Side-chain replacements in a nanobody against a Bathyarchaeota DUF45 protein

The target is a DUF45 domain-containing protein from Candidatus Bathyarchaeota archaeon.

Target sequence: MRIPMDSGDQPELDGILFKFKVVKDVIDGRAEAALERLSSRYGVPKPEVRVGRVKGRSRSRGCYDPRRRIIYAASSDQLRDPRVILHEFYHHLRCSLEGGGGAEKYADRFAEDFVRSYLRVMGGSSREEVG

Starting nanobody, numbered sequentially along the chain: EVQLVESGGGVVQPGGSLRLSCVASRIIVGSVNMAWYRQTPGNQRDWLATITRRGTLKYADSVKGRFTVSRDNAKNTVYLQMNSLRPEDTALYYCRDLNNGYWGQGTLVTVSS

Predicted structure:
Amino acid sequence: MRIPMDSGDQPELDGILFKFKVVKDVIDGRAEAALERLSSRYGVPKPEVRVGRVKGRSRSRGCYDPRRRIIYAASSDQLRDPRVILHEFYHHLRCSLEGGGGAEKYADRFAEDFVRSYLRVMGGSSREEVG
Amino acid sequence: EVQLVESGGGVVQPGGSLRLSCVASRIIVGSVNMAWYRQTPGNQRDWLATITRRGTLKYADSVKGRFTVSRDNAKNTVYLQMNSLRPEDTALYYCRDLNNGYWGQGTLVTVSS
Repeated sequence: MRIPMDSGDQPELDGILFKFKVVKDVIDGRAEAALERLSSRYGVPKPEVRVGRVKGRSRSRGCYDPRRRIIYAASSDQLRDPRVILHEFYHHLRCSLEGGGGAEKYADRFAEDFVRSYLRVMGGSSREEVG
Repeated sequence: EVQLVESGGGVVQPGGSLRLSCVASRIIVGSVNMAWYRQTPGNQRDWLATITRRGTLKYADSVKGRFTVSRDNAKNTVYLQMNSLRPEDTALYYCRDLNNGYWGQGTLVTVSS
């Protein structure tokens, strides 16, 4: 039997582990590694990530500049927030593959799906330990 | 079942050129996003280039300016034109249907003196 690509034998589990690793990288301060994983999985160029404010979006926790392919996180804390990083990566993904950045609600759903996968794996680990 | 069949690999000297082909069956290459990857032994497959269903082209920095992805919808084929080849371009090259996750079998490119 050919061992299928990560989607062959246990496609749901492989997808959950991929998402777990992405979220863990972000939380652990390795946003560049997370973006490398994401970009390779989805077949798009890796975007840059920077901490900084964006004109016209002063209340936003992050934004995406499609011309320069830069994700901006509003602070160092936001750079470690997987919801911020994944929300903006969704816009990058849509701009790269579909020509437009996609709706904010779908960017939120994309990010939440990753976070849900992370929590599922962490919940399994907690079951092996007391408490 | 989708099949993607790469061809056009071979041995070439540094500075040379090759054109790879990926012939698809049971998908329409113009209706999905298609990509090229390469892999050296012991490493993950590296993304190189994408052609979107709308015809937009994206490239990894390592190959930009040297490689060109293109598509011929009448032949249901995606191409990778590789110019100015270097020994570090030696790898097994794969095409991929990004929408459905299918991979081809790969075609070997060897760049050596």

Every structure and binding outcome described here is a computational prediction, not a measurement.

The variant Thr52Asn/Arg96Tyr scores far below its parent, the starting nanobody. In the parent, Thr52 in CDR2 rests against target Leu97, and Arg96 in CDR3 hydrogen-bonds to the backbone of target Arg41. Asparagine lacks threonine's methyl group and tyrosine lacks arginine's flexible reach, so either replacement could explain why no reliable binding mode emerges.

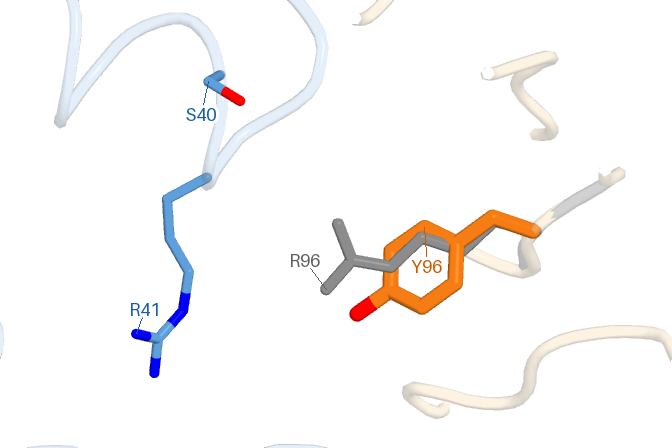
Arg96Tyr overlaid on the parent's pose near target Ser40 and Arg41, with the old side chain gray, the new one orange and target residues blue. The close-ups each come from a single predicted structure, whose polar contacts are dashed; the text goes by what most predictions agree on, which may be fewer bonds.

Arg53Gly/Tyr59Ile, both in CDR2, also scores far below the parent. Arg53 forms a salt bridge with target Glu98, whereas Tyr59 only grazes target Pro45. The variant cannot be placed with confidence, plausibly because the charge pair is gone, although the two replacements are not separated.

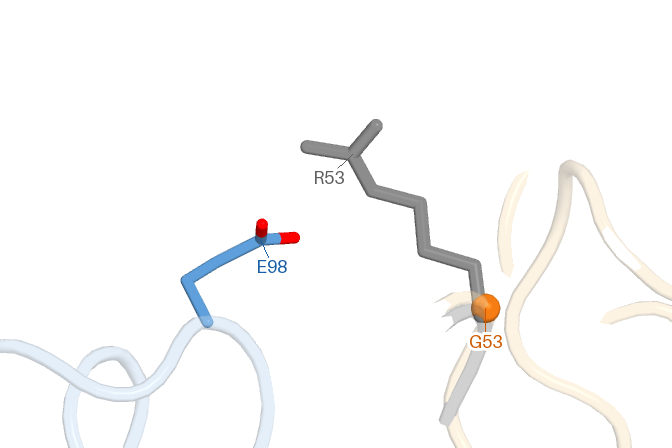
Arg53Gly overlaid on the parent's pose, with target Glu98.

With Asn33Phe/Arg54Tyr, the design falls far below the parent. Asn33 in CDR1 originally brushes target Leu97 and Glu98, and Arg54 in CDR2 hydrogen-bonds to that glutamate's backbone. The variant's placement is uncertain, and aromatic bulk may fit poorly beside this charged residue.

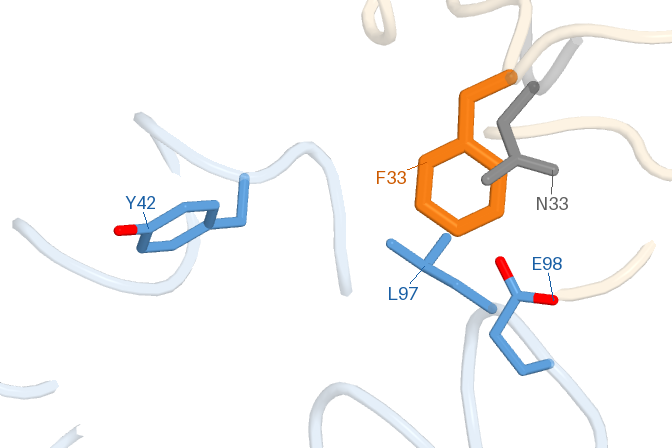
Asn33Phe superimposed on the parent's pose, with target Tyr42, Leu97 and Glu98.

Ile28Ser/Gly101Asp scores above the parent and is carried forward. Position 28 in CDR1 trades a hydrophobic side chain for a small polar one, and position 101 in CDR3 gains a negative charge. Neither touches the target consistently before or after, so the contacts do not explain the gain.

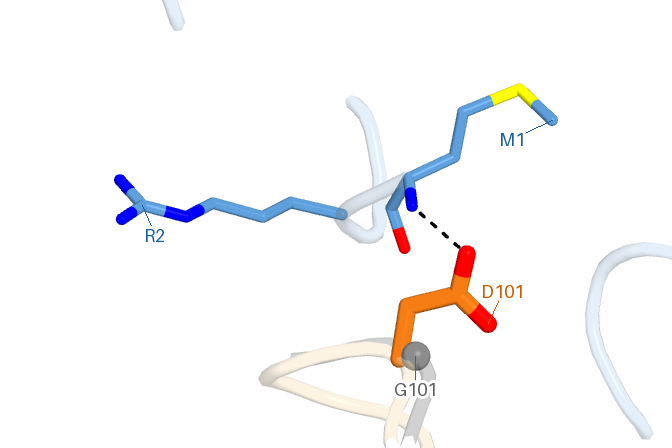
Gly101Asp, with target Met1 and Arg2.

Thr52Arg/Asp101Asn scores far below this new parent. A long, charged side chain replaces the compact threonine that lay against target Leu97, and no dependable pose results. Arginine probably suits that hydrophobic neighbor poorly, but losing the charge of binder Asp101 may also matter, despite its lack of a stable contact.

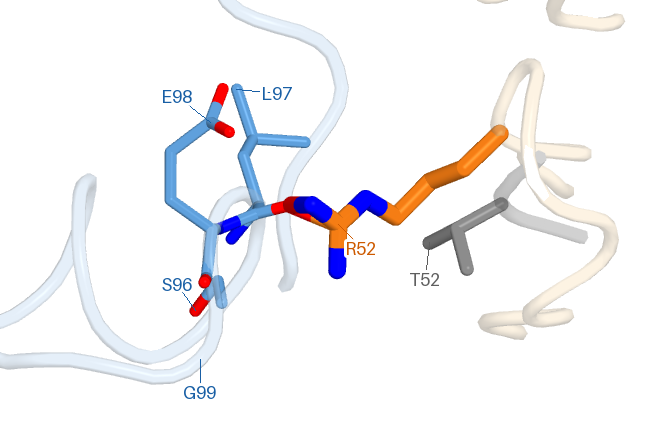
Thr52Arg, with target Ser96, Leu97, Glu98 and Gly99.

The CDR2 pair Thr50Ile/Arg53Lys lands far below the parent. Isoleucine has no hydroxyl to maintain the hydrogen bond from Thr50 to the backbone of target Gly43. Lysine keeps the charge that pairs with target Glu98 but not arginine's hydrogen-bonding geometry. Either difference could account for the poorly defined complex.

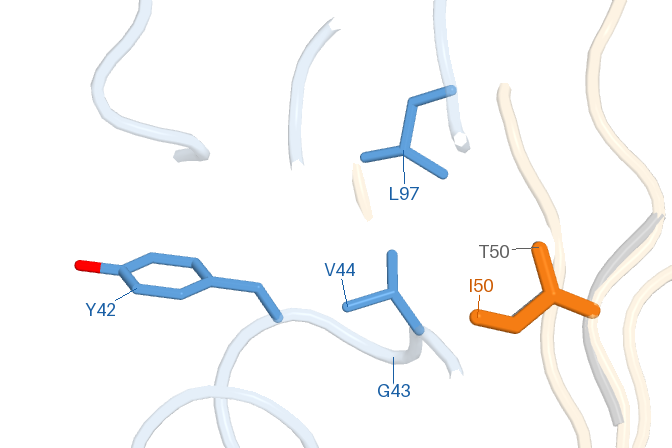
Thr50Ile overlaid on the parent's pose, with target Tyr42, Gly43, Val44 and Leu97.

In CDR3, Arg96Lys/Asp101Leu scores below the parent. Like arginine, Lys96 hydrogen-bonds to the backbone of target Arg41 while lying near its positive charge. The pose shifts, Leu101 gains contact with target Met5 and Asp6, and binder Leu98 meets target Tyr42. The added packing apparently fails to offset the loss of the arginine, the aspartate or both.

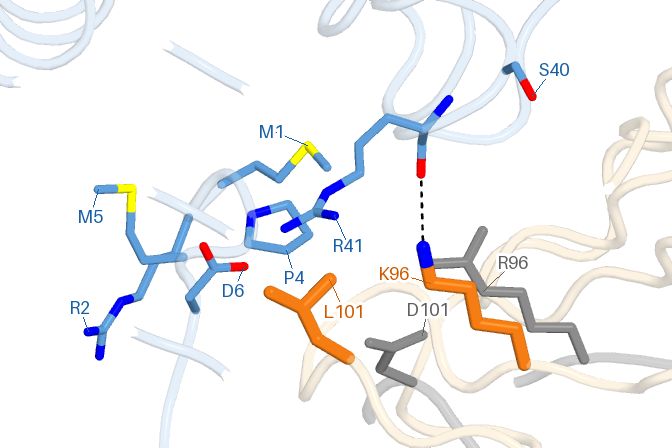
Arg96Lys/Asp101Leu, with target residues including Met5, Asp6, Ser40 and Arg41.

Combining Arg53Val/Arg96Gly puts the design far below the parent. Valine cannot form the salt bridge to target Glu98, and glycine has no side chain to reach the backbone of target Arg41. Removing both polar anchors likely explains why the nanobody finds no convincing position.

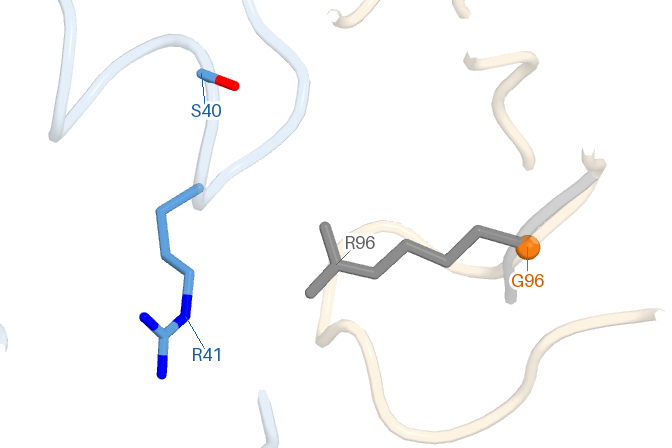
Arg96Gly superimposed on the parent's pose, with target Ser40 and Arg41.

Lys58Ile/Tyr59Phe, in CDR2, scores above the parent and takes its place. Lys58 lay against target Pro45 and Ser96, close to the like charge of target Arg69. Ile58 keeps only the proline contact, and Phe59 loses tyrosine's faint touch on the same residue. As the pose shifts, binder Leu98 gains a backbone hydrogen bond to target Arg41 and contact with target Tyr42, while binder Asp101 settles against target Arg41. Relief of charge repulsion is a reasonable explanation, though neither replacement is tested alone.

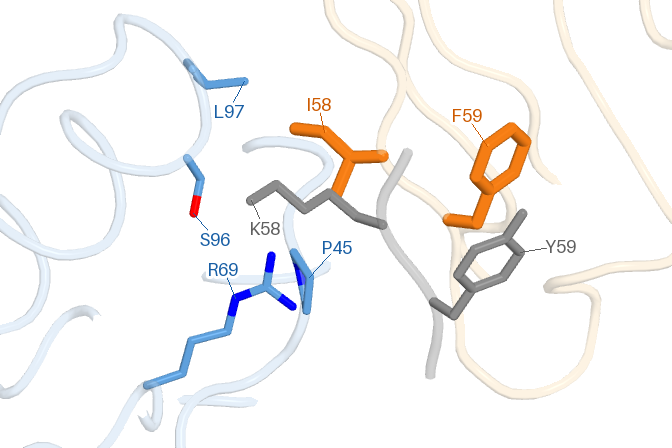
Lys58Ile/Tyr59Phe, with target Pro45, Arg69, Ser96 and Leu97.

For Thr50Lys/Arg53Trp, the result is far below the parent. In this parent, Thr50 still hydrogen-bonds to the backbone of target Gly43, but Arg53 only skims target Glu98. The variant yields no trustworthy pose. Lysine may be too long for the threonine's site, and tryptophan may crowd the glutamate.

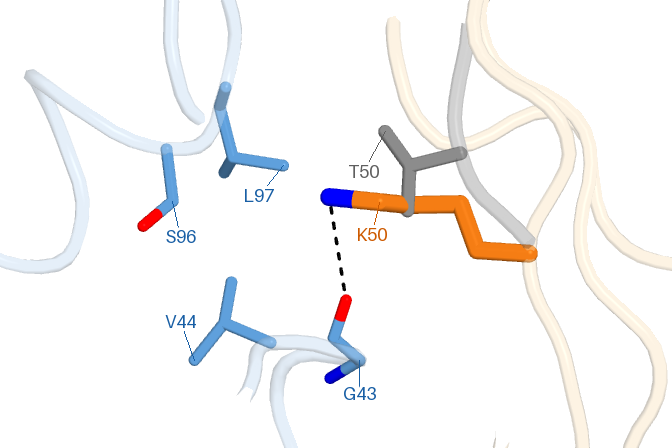
Thr50Lys, with target Gly43, Val44, Ser96 and Leu97.

Ile58His/Asn99Thr scores above the parent, and both replacements are kept. His58 retains the contact with target Pro45, adds packing against target Ser96, and hydrogen-bonds to that serine's backbone and to target Arg69. A largely neutral ring that donates and accepts hydrogen bonds seems well matched to this mixed surface. Position 99 in CDR3 has no lasting contact in either form, though it may contribute indirectly. The pose shifts, separating binder Lys64 from the like-charged target Arg69 and costing binder Leu98 its contacts with target Arg41 and Tyr42.

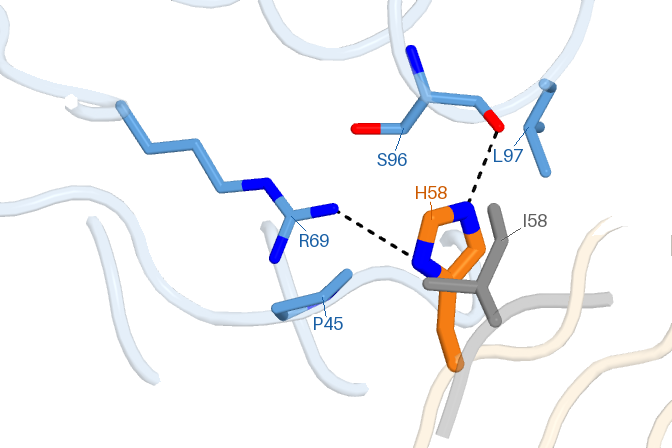
Ile58His, with target Pro45, Arg69, Ser96 and Leu97.

Arg53His/Asp101Leu comes out below the parent. The parent's Arg53 again forms a salt bridge with target Glu98, which His53 exchanges for a hydrogen bond and packing. Leu101 grazes target Met5 and Arg41, where aspartate had no steady partner. In the shifted pose, binder Arg54 and Leu98 gain contact with target Glu98 and Tyr42, respectively. Losing either charge may outweigh these additions.

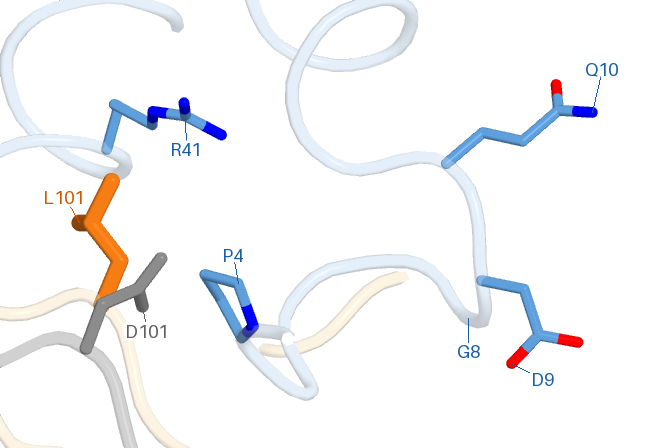
Asp101Leu, with target Pro4, Gly8, Asp9, Gln10 and Arg41.

Arg53Gly/Thr99Phe likewise scores below the parent. The nanobody adopts a different pose, in which Phe99, unlike threonine, lies against target Leu93, Leu97 and Phe110, while Gly53 hardly reaches target Glu98. The new hydrophobic contacts appear not to compensate for the lost salt bridge and the rearrangement.

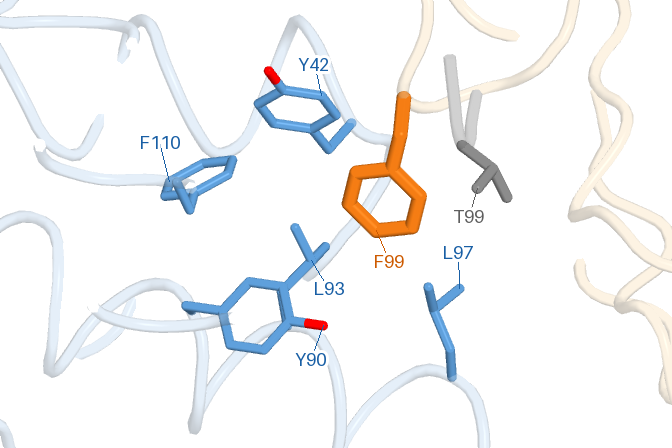
Thr99Phe with the parent overlaid on the new pose, showing target Tyr42, Tyr90, Leu93, Leu97 and Phe110.

Arg54Asn/His58Trp scores about level with the parent. Trp58 preserves the packing against target Pro45 and Ser96 and the bond to the serine backbone, but leans on target Arg69 instead of hydrogen-bonding to it. Asn54 gives up only marginal contacts with target Glu98 and Gly99. Both replacements seem tolerated, unless their effects cancel, and the parent is retained.

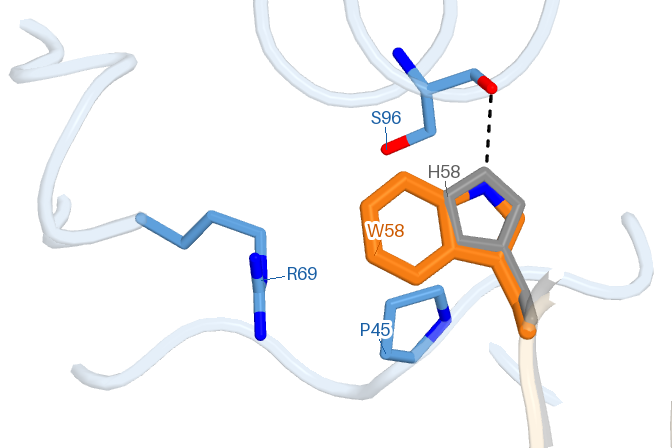
His58Trp, with target Pro45, Arg69 and Ser96.

With His58Asn/Thr99Asn, the design drops below the parent. Asn58 still touches target Pro45 and hydrogen-bonds to target Arg69 and the Ser96 backbone, but no longer packs against that serine. The restored Asn99 just brushes target Ile3. The ring's packing may therefore matter, although the reversion at position 99 could share responsibility.

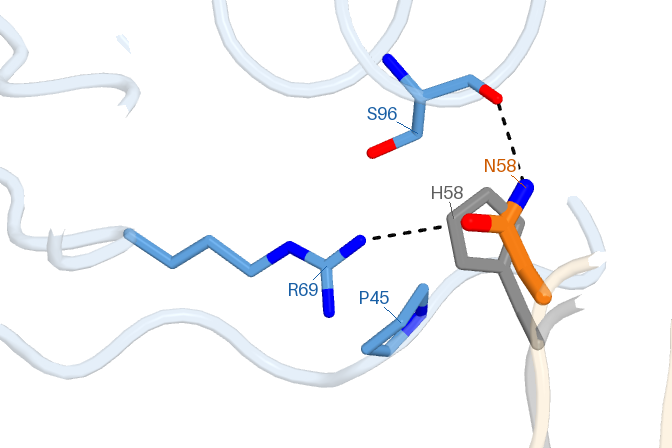
His58Asn, with target Pro45, Arg69 and Ser96.

His58Leu/Leu98Gln scores below the parent. Leu58 packs against target Pro45 and Ser96 but makes none of histidine's hydrogen bonds. In CDR3, Gln98 trades leucine's contact with target Gly43 for hydrogen bonds to the backbones of target Arg41 and Tyr42 and packing against that tyrosine. Binder Arg54 also gains contact with target Glu98. The bonds lost at position 58 may outweigh these gains, or glutamine may itself be unfavorable.

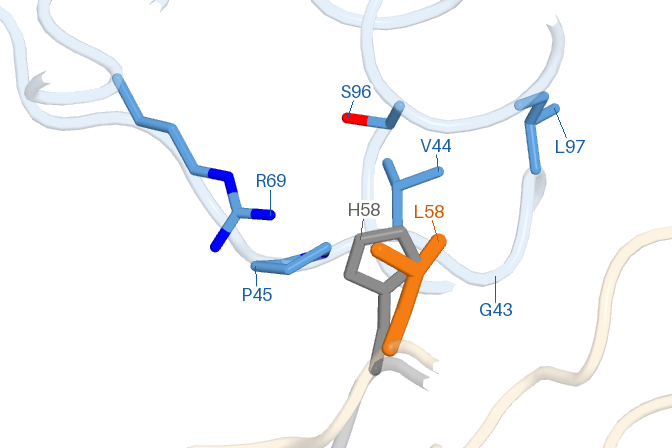
His58Leu, with target residues including Pro45, Arg69, Ser96 and Leu97.

The best design overall carries Ile28Ser/Lys58His/Tyr59Phe/Asn99Thr/Gly101Asp. It scores far above the starting nanobody, and its interface is predicted with confidence.

Final sequence: EVQLVESGGGVVQPGGSLRLSCVASRISVGSVNMAWYRQTPGNQRDWLATITRRGTLHFADSVKGRFTVSRDNAKNTVYLQMNSLRPEDTALYYCRDLTNDYWGQGTLVTVSS

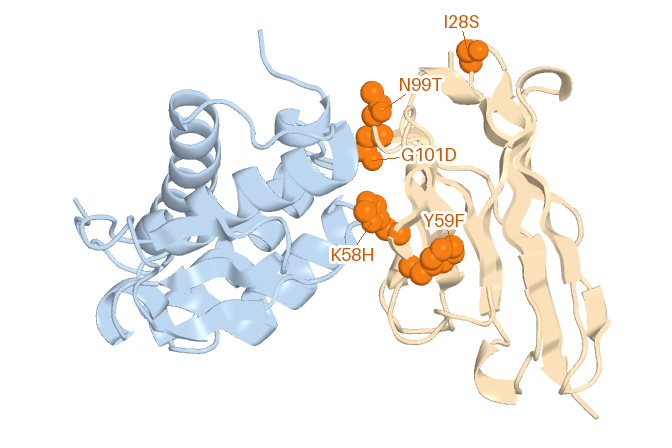
The final complex, with the target pale blue, the binder pale orange and side chains that differ from the start as orange spheres.

The predictions favor a binder that hydrogen-bonds to the target backbone from Ser40 to Gly43. Framework Tyr37 bonds to target Ser40, binder Arg96 to target Arg41, and binder Thr50 and framework Trp47 to target Gly43. That tryptophan also covers target Ser40 and Gly43 through Pro45, with binder Leu98 alongside the glycine. At target Leu97 and Glu98, the favored arrangement is a compact binder Thr52 against the leucine, with Asn33 hydrogen-bonding to the glutamate and Arg53 pairing with its charge. Binder position 58 does best with a ring that both packs and donates a hydrogen bond, either histidine or tryptophan.

Because the replacements come in pairs, individual preferences remain inferences. The predictions argue against positive charge near target Arg69, bulkier side chains at binder positions 33, 50 and 52, and replacing binder Arg53, Arg96 or Asp101. Extra hydrophobic contact is not expected to strengthen binding when it comes at the cost of those charged residues.